The target is isomaltosyltransferase (ctsY) from Sporosarcina globispora.

Target sequence: VEYEAEFGVQSGVSTNTNHAGYTGTGFVDGFETLGDNVAFDVSVKAAGTYTMKVRYSSGAGNGSRAIYVNNTKVTDLALPQTTSWDTWGTATFSVSLSTGLNTVKVSYDGTSSLGINFDNIAIV

Starting antibody Fv, with VH and VL each numbered sequentially: VH: QVQLQESGPGLVKPSETLSLTCTVSGFSITSYHVHWVRQAPGKGLEWLGVIWTSGNTDYNTPFTSRLTISVDTSKNQFSLKLSSVTAADTAVYYCARQWYAYSYGPFDYWGQGTLVTVSS VL: EIVLTQSPDFQSVTPKEKVTITCRASQSIGSQLHWYQQKPDQSPKLLIKRASQSISGIPSRFSGSGSGTDFTLTINSLEAEDAATYYCHQSFKRPLTFGQGTKLEIK

Co-folded model of the target and the binder:
């Protein structure tokens, strides 16, 4: 299931369209202040380990974003440099989710780096 | 105090290479992309290219074969080289910075500019 | 390439007047338009970012508005020091481009 960043709950960030290849109606940029984030309500039928995929562009270098589940930080996800700002990459990691509703955040915190363009997440 | 300062020869002969440096202080070069912009006498502003914080570059299309932008992080210096110059390259050359959080954005500080004249 | 067309090219103005400068983009650029002031023999100085956002240290008489293709820079109650050339600039798509400029002179 894909969750578009521009339809998540945005805090301190904004939707833009100035680089082609995004899914949906745009992507999110403007991660610059600690705590800037996009939040998603993710509902699963069973508690367990899921694969999370983050689609992004990082034309300035190797970036990173913090991932929170239910207000607990679960990882600092590496976002390796993409060939350009017009190319999109996918970063993948395992995430533990509880039965029912989970709040998943892609956040810029004290261990995060660089500007990135954030397109979507997928939980599989 | 944020400063950008261009320097280099003011006179370059046709067919030679224009070479400029931009020395920066008062900000971290890992937090800003650096652009080069020029302005022919009495004319408007023309974007030449950018060097991202990664060291990657992007050049305006007419200049892709002649332009090189680079950085020496140990000296807080950016360089511009424009090869095979003609009189059309006579201009004031500026470096300017852009906040890293966006791919492209406004240029909040500019250098003072340096006039380069291409003449025999 | 996105062309930015400013209007007027030149305006002679009296202090205390309200001055309006427009910039029209050849395609929609959202709010990715910025305004600069350039005095003779000086570098450009950023006045307004992203159509309407203020810049610390810039007098409040400068304001911006617009989105999409039509943008306006307004100087409420012009001062003599505002004599300069004004440029709009888009950061929506490479290549980055500037308007042709609007020169303001004081009567």
């Amino acid at each position: 299931v894909e969750y578009e960043a521009e339809f998540g709950v945005q805090s301190g960030v904004s939707t833009n369209t100035n680089h082609a290849g995004y899914t949906g109606t745009g992507f999110v940029d403007g991660f610059e202040t600690l705590g800037d984030n996009v939040a998603f309500d993710v509902s699963v039928k069973a508690a367990g380990t899921y694969t999370m995929k983050v689609r992004y562009s990082s034309g300035a270098g190797n970036g990173s974003r913090a991932i929170y589940v239910n207000n607990t930080k679960v990882t600092d996800l590496a976002l390796p440099q993409t060939t350009s700002w017009d190319t999109w990459g996918t970063a993948t990691f395992s995430v533990s989710l509880s039965t029912g509703l989970n709040t998943v955040k892609v956040s810029y915190d004290g261990t995060s780096s660089l500007g990135i363009n954030f397109d979507n997440i997928a939980i599989v | 105090q944020v400063q950008l300062q261009e320097s280099g020869p003011g006179l370059v002969k046709p067919s030679e290479t224009l070479s400029l440096t931009c020395t920066v202080s008062g900000f971290s070069i890992t937090s800003y992309h650096v652009h080069w912009v020029r302005q022919a006498p009495g004319k408007g502003l023309e974007w030449l290219g950018v060097i991202w914080t990664s060291g990657n570059t992007d050049y305006n299309t007419p200049f892709t074969s002649r332009l090189t932008i680079s950085v020496d992080t140990s000296k807080n210096q950016f360089s511009l080289k424009l090869s095979s110059v003609t009189a059309a390259d006579t201009a004031v050359y500026y470096c300017a910075r852009q906040w890293y959080a966006y791919s492209y954005g406004p240029f909040d500080y500019w250098g003072q500019g340096t006039l380069v004249t291409v003449s025999s | 390439e996105i062309v930015l067309t400013q209007s007027p090219d030149f305006q002679s103005v009296t202090p205390k007047e309200k001055v309006t400068i427009t910039c029209r983009a050849s395609q929609s650029i959202g709010s990715q338009l910025h305004w600069y002031q350039q005095k003779p023999d000086q570098s450009p100085k950023l006045l307004i970012k992203r159509a309407s956002q203020s810049i610390s240290g810039i007098p409040s008489r400068f304001s911006g508005s617009g989105s999409g293709t039509d943008f306006t820079l307004t100087i409420n109650s012009l001062e003599a020091e505002d004599a300069a050339t004004y440029y709009c600039h888009q950061s929506f798509k490479r290549p980055l481009t500037f308007g042709q400029g609007t020169k303001l002179e004081i009567k």

All structures and effects on binding described here are computed predictions, not laboratory measurements.

Problem 1. What does VH Y102→S do to affinity for the target?

Solution. It sharply reduces predicted affinity relative to the reference, meaning the best design so far, here the starting Fv. In CDR-H3, Y102 lies against target D29, G30 and E32 and hydrogen-bonds to E32. With serine, no reliable pose emerges, perhaps because it keeps a hydroxyl but lacks the ring's surface and reach.

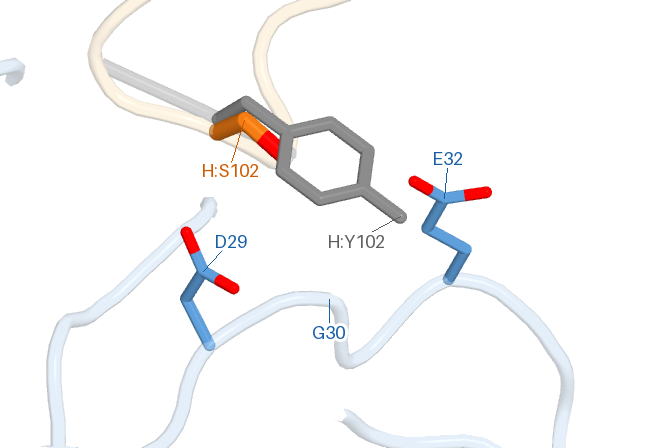
VH Y102→S, with the old side chain gray, the new one orange, and target D29, G30 and E32 blue. These views use one predicted model apiece and draw its polar contacts as dashes; the text counts only contacts that most of the models share.

Problem 2. Which direction does affinity move with VH H33→W?

Solution. It stays about level in the prediction, so the reference stands. In CDR-H1, histidine only grazes target A60, while tryptophan rests against A60 and L114. VH S54 and N56 gain hydrogen bonds to the target G59 backbone, and S54 loses one to target A60. More contact brings no clear benefit here.

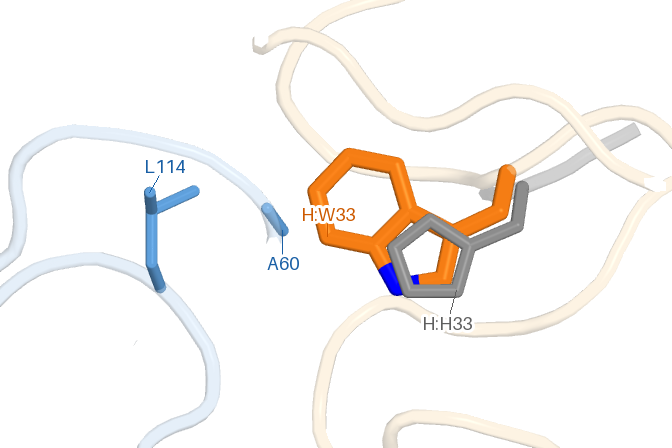
VH H33→W beside target A60 and L114.

Problem 3. Is VH S54→D + VH Y102→R a good idea or a bad idea for binding?

Solution. A bad idea: predicted binding drops steeply. In the reference, S54 of CDR-H2 hydrogen-bonds to target Q81 and the A60 backbone, and VH Y102 covers target D29, G30 and E32. The variant cannot be placed with confidence. Arginine might seem suited to that acidic patch, but its charge does not rescue this pair.

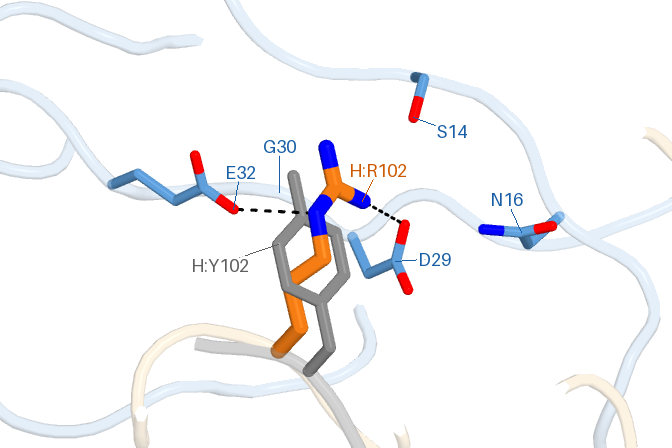
VH Y102→R near target S14, N16, D29, G30 and E32.

Problem 4. Should VH S54→W + VH Y102→R go into an affinity-maturation round?

Solution. No; it is predicted to undermine binding severely. Again the pose is too uncertain to say what replaces the serine's hydrogen bonds or the tyrosine's packing. Loss of VH Y102 is shared with trials 1 and 3, making it the likely cause, though VH W54 may contribute.

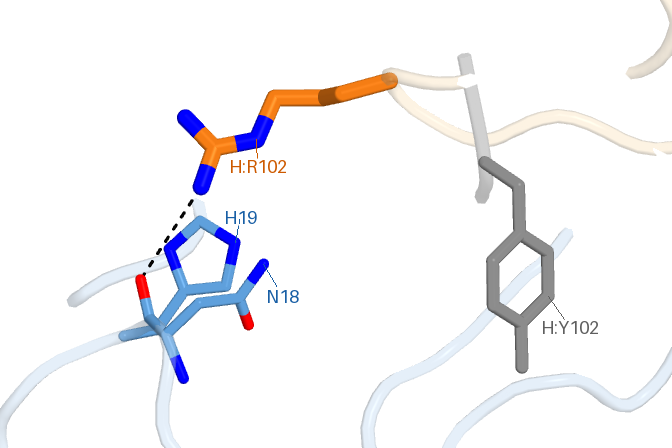
VH Y102→R near target N18 and H19, with the old binder laid onto the new pose.

Problem 5. Does VH H33→Y make the binder stickier?

Solution. Yes, it is predicted to be stickier, and it becomes the reference. Tyrosine settles against target A60, which histidine hardly reaches. Backbone hydrogen bonds form between VH T53 and target A60 and between VH Y100 and target G115. VH W99 loses its bond to target E32, and VH Y104 eases off target H19. Since tryptophan also reaches A60 without benefit, the gain may lie in how tyrosine seats the neighbouring loops.

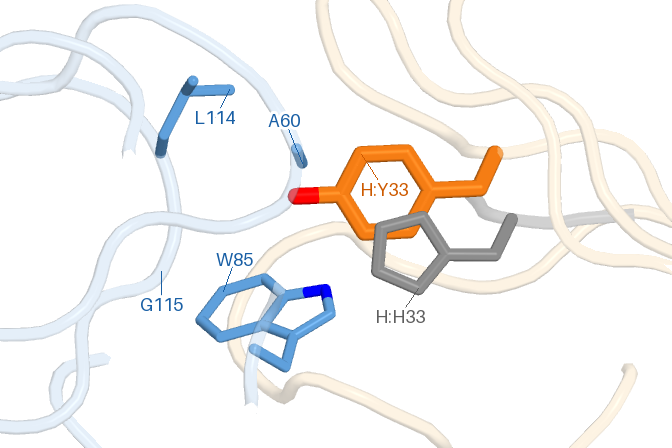
VH H33→Y among target A60, W85, L114 and G115.

Problem 6. What does VH W52→Q + VH A101→I do to affinity?

Solution. It reduces predicted affinity, and neither change is kept. The binder adopts a different pose. In CDR-H2, W52 had lain against target A60 and W85, whereas glutamine hydrogen-bonds to target D86. In CDR-H3, A101 had touched target E32, whereas isoleucine meets target A60 and bonds through its backbone to W85. Lost aromatic packing and added bulk are both plausible causes.

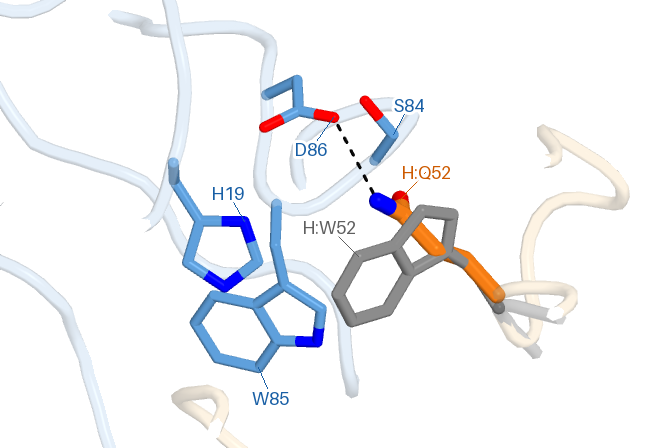
VH W52→Q near target H19, W85 and D86, with the old binder laid onto the new pose.

Problem 7. Which way does affinity move with VH Y104→T + VL F92→M?

Solution. Far downward, by prediction, so the reference stays. In CDR-H3, threonine trades a faint touch on target H19 for a hydrogen bond to N18. In CDR-L3, methionine still meets target N18 but loses the backbone hydrogen bond to it. A salt bridge from VL R94 to target D86 also goes, while CDR-H3 gains bonds to target G30 and E32. Removing either aromatic ring could be responsible.

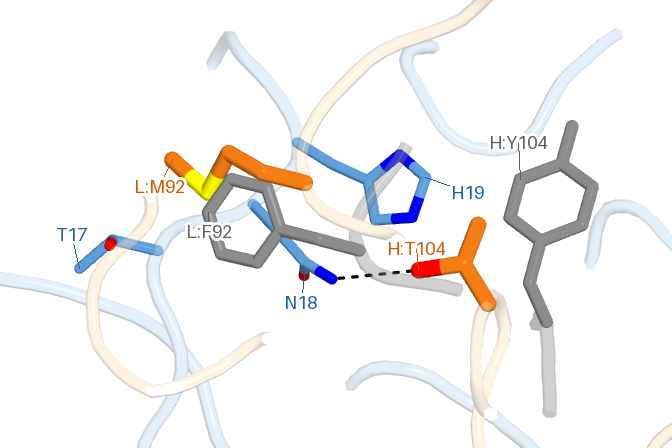
VH Y104→T + VL F92→M beside target T17, N18 and H19.

Problem 8. VH Y100→L + VL F92→Y: good idea or bad idea for binding?

Solution. Neither, really. Predicted binding holds about steady, and the reference is unchanged. In CDR-H3, leucine gives up tyrosine's hydrogen bond to target Y108 but preserves the contacts with L114 and G115. VL Y92 holds target N18 as phenylalanine does, and VH A101 gains contact with target G30. The VL R94 salt bridge disappears here too, so its loss alone probably does not explain trial 7.

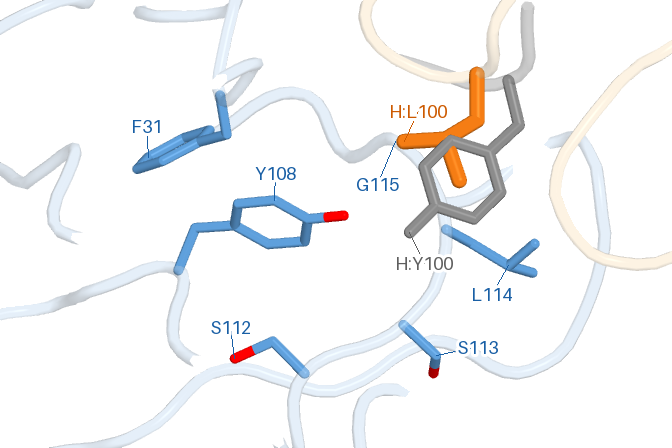
VH Y100→L among target F31, Y108, L114 and G115.

Problem 9. Should VH A101→G + VL F92→W go into an affinity-maturation round?

Solution. Yes; the pair is predicted to boost binding, and both changes enter the reference. Tryptophan retains the packing and backbone bond at target N18 and extends onto T17. Glycine gives up alanine's contact with target E32 and only brushes G30, F31 and G115. The VL R94 salt bridge is lost. A broader ring or a more flexible CDR-H3 could help, but the trial cannot separate them.

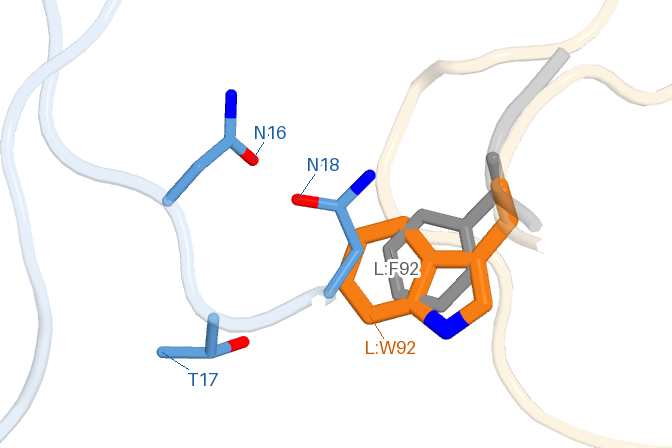
VL F92→W beside target N16, T17 and N18.

Problem 10. Does VH S54→L make the binder stickier?

Solution. No, it is modelled as less sticky, and serine stays. Leucine leans on target G61 and Q81 but forfeits the hydrogen bonds to A60 and Q81. VH Y100 also loses contacts with target L114 and G115, although VH Y33 and N56 gain hydrogen bonds. This polar spot appears to suit a small hydroxyl better than a hydrophobic side chain.

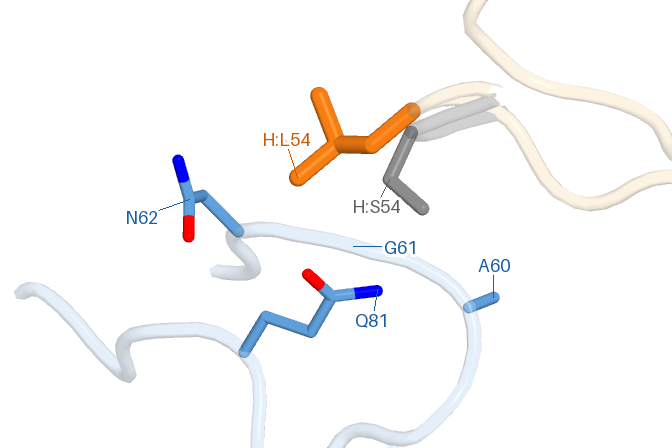
VH S54→L near target A60, G61, N62 and Q81.

Problem 11. What does VL Q32→D do to affinity?

Solution. It raises predicted affinity, and this variant becomes the reference. The CDR-L1 glutamine only skims target N16, whereas aspartate hydrogen-bonds to it, plausibly because a short carboxylate is a good acceptor for that amide. VH W99 regains its bond to target E32. VH Y100 now touches E32 too, and exchanges its bond to target G115 for one to the L114 backbone.

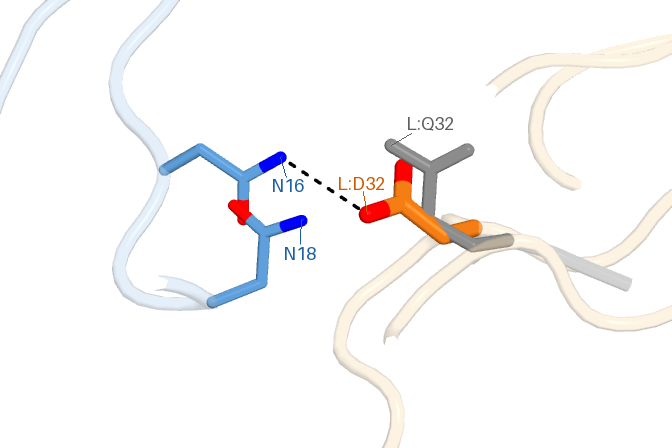
VL Q32→D beside target N16 and N18.

Problem 12. Which direction does affinity move with VH S54→W?

Solution. Downward in the prediction, so the change is dropped. Tryptophan spreads over target A60, G61 and Q81, keeps the backbone-to-backbone bond with A60 and adds a bond to the G59 backbone. Serine's other bonds, to target A60 and Q81, vanish. As with leucine, extra surface seems a poor trade for them.

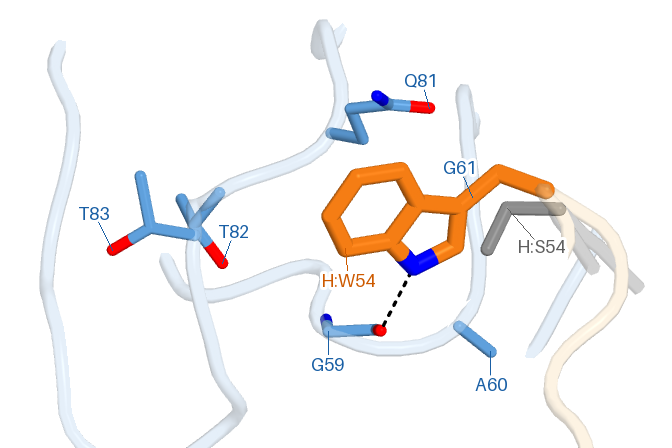
VH S54→W near target G59, A60, G61 and Q81.

Problem 13. Is VH Y100→V + VL D32→F good or bad for binding?

Solution. Bad; computed binding drops, and the reference holds. Valine keeps contact with target L114 and bonds through its backbone to G115, but loses tyrosine's contacts with E32 and Y108. Phenylalanine touches target N16 without hydrogen-bonding to it. VL R50 gains a salt bridge to target E32, while VH T53, S54 and W99 lose hydrogen bonds. Leucine's tolerance at VH 100 in trial 8 casts suspicion on VL F32, though neither change is tested alone.

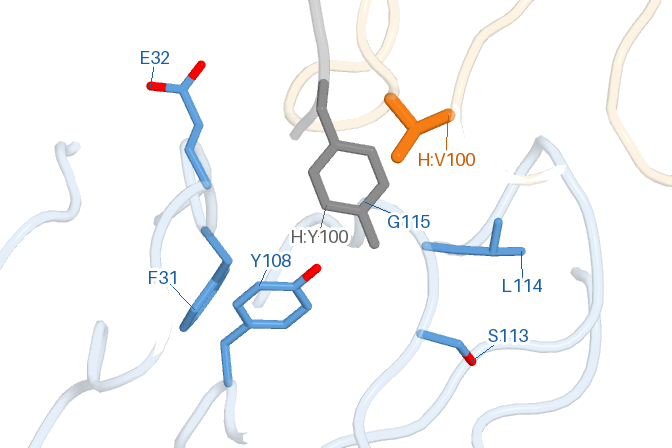
VH Y100→V among target E32, Y108, L114 and G115.

Problem 14. Should VH Y33→W + VH W99→R go into an affinity-maturation round?

Solution. No; it is expected to weaken binding, and neither change is kept. VH W33 adds target W85 to the A60 contact. In CDR-H3, arginine bonds to the target E32 backbone in place of tryptophan's bond to that residue, forming no salt bridge. VH T53 and S54 lose bonds to target A60, and VH Y100 leaves target E32. Those losses may explain the decline, but either change could cause them.

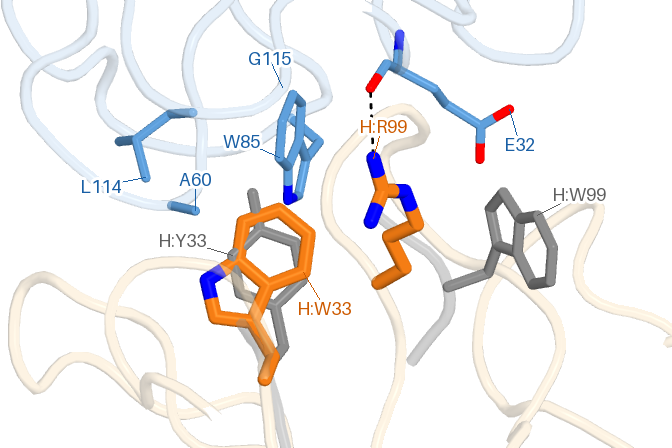
VH Y33→W + VH W99→R near target E32, A60, W85 and L114.

The best design overall comes from trial 11 and carries VH H33→Y + VH A101→G + VL Q32→D + VL F92→W. It is predicted to bind far better than the start, with a confidently modelled interface.

Final design: VH: QVQLQESGPGLVKPSETLSLTCTVSGFSITSYYVHWVRQAPGKGLEWLGVIWTSGNTDYNTPFTSRLTISVDTSKNQFSLKLSSVTAADTAVYYCARQWYGYSYGPFDYWGQGTLVTVSS VL: EIVLTQSPDFQSVTPKEKVTITCRASQSIGSDLHWYQQKPDQSPKLLIKRASQSISGIPSRFSGSGSGTDFTLTINSLEAEDAATYYCHQSWKRPLTFGQGTKLEIK

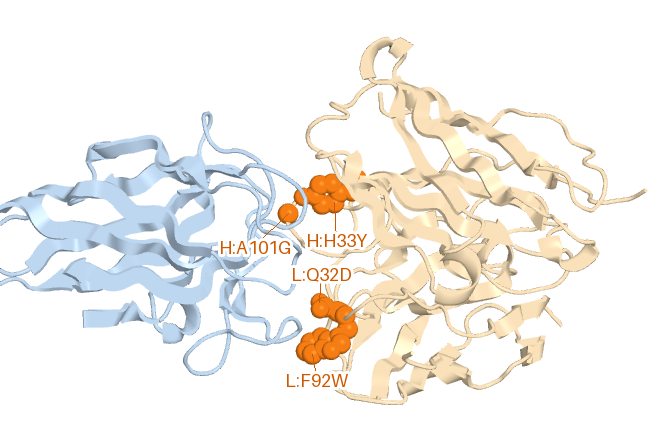
The final complex, with the target pale blue, the binder pale orange and the side chains that differ from the start as orange spheres.

Against this target, the predictions favor aromatic rings laid over its loops: VH Y102 on target D29, G30 and E32, VH W52 on target A60 and W85, VH Y33 on target A60, and VL W92 on target T17 and N18. They also favor short polar side chains at its amides, with VH S54 bonding to target Q81 and the A60 backbone, and VL D32 to target N16.

In support, VH W99 hydrogen-bonds to target E32, VL framework K49 forms a salt bridge with it, VH G101 pairs backbones with target G30, and VH S103 engages target H19 and W85. VH 100 appears to want a side chain that covers target L114, either tyrosine or possibly leucine.

The predictions argue most strongly against replacing VH Y102, or replacing the rings at VH 104 and VL 92 together with nonaromatic side chains. They also disfavor bulk at VH 54, where added contact comes at the cost of well-placed hydrogen bonds.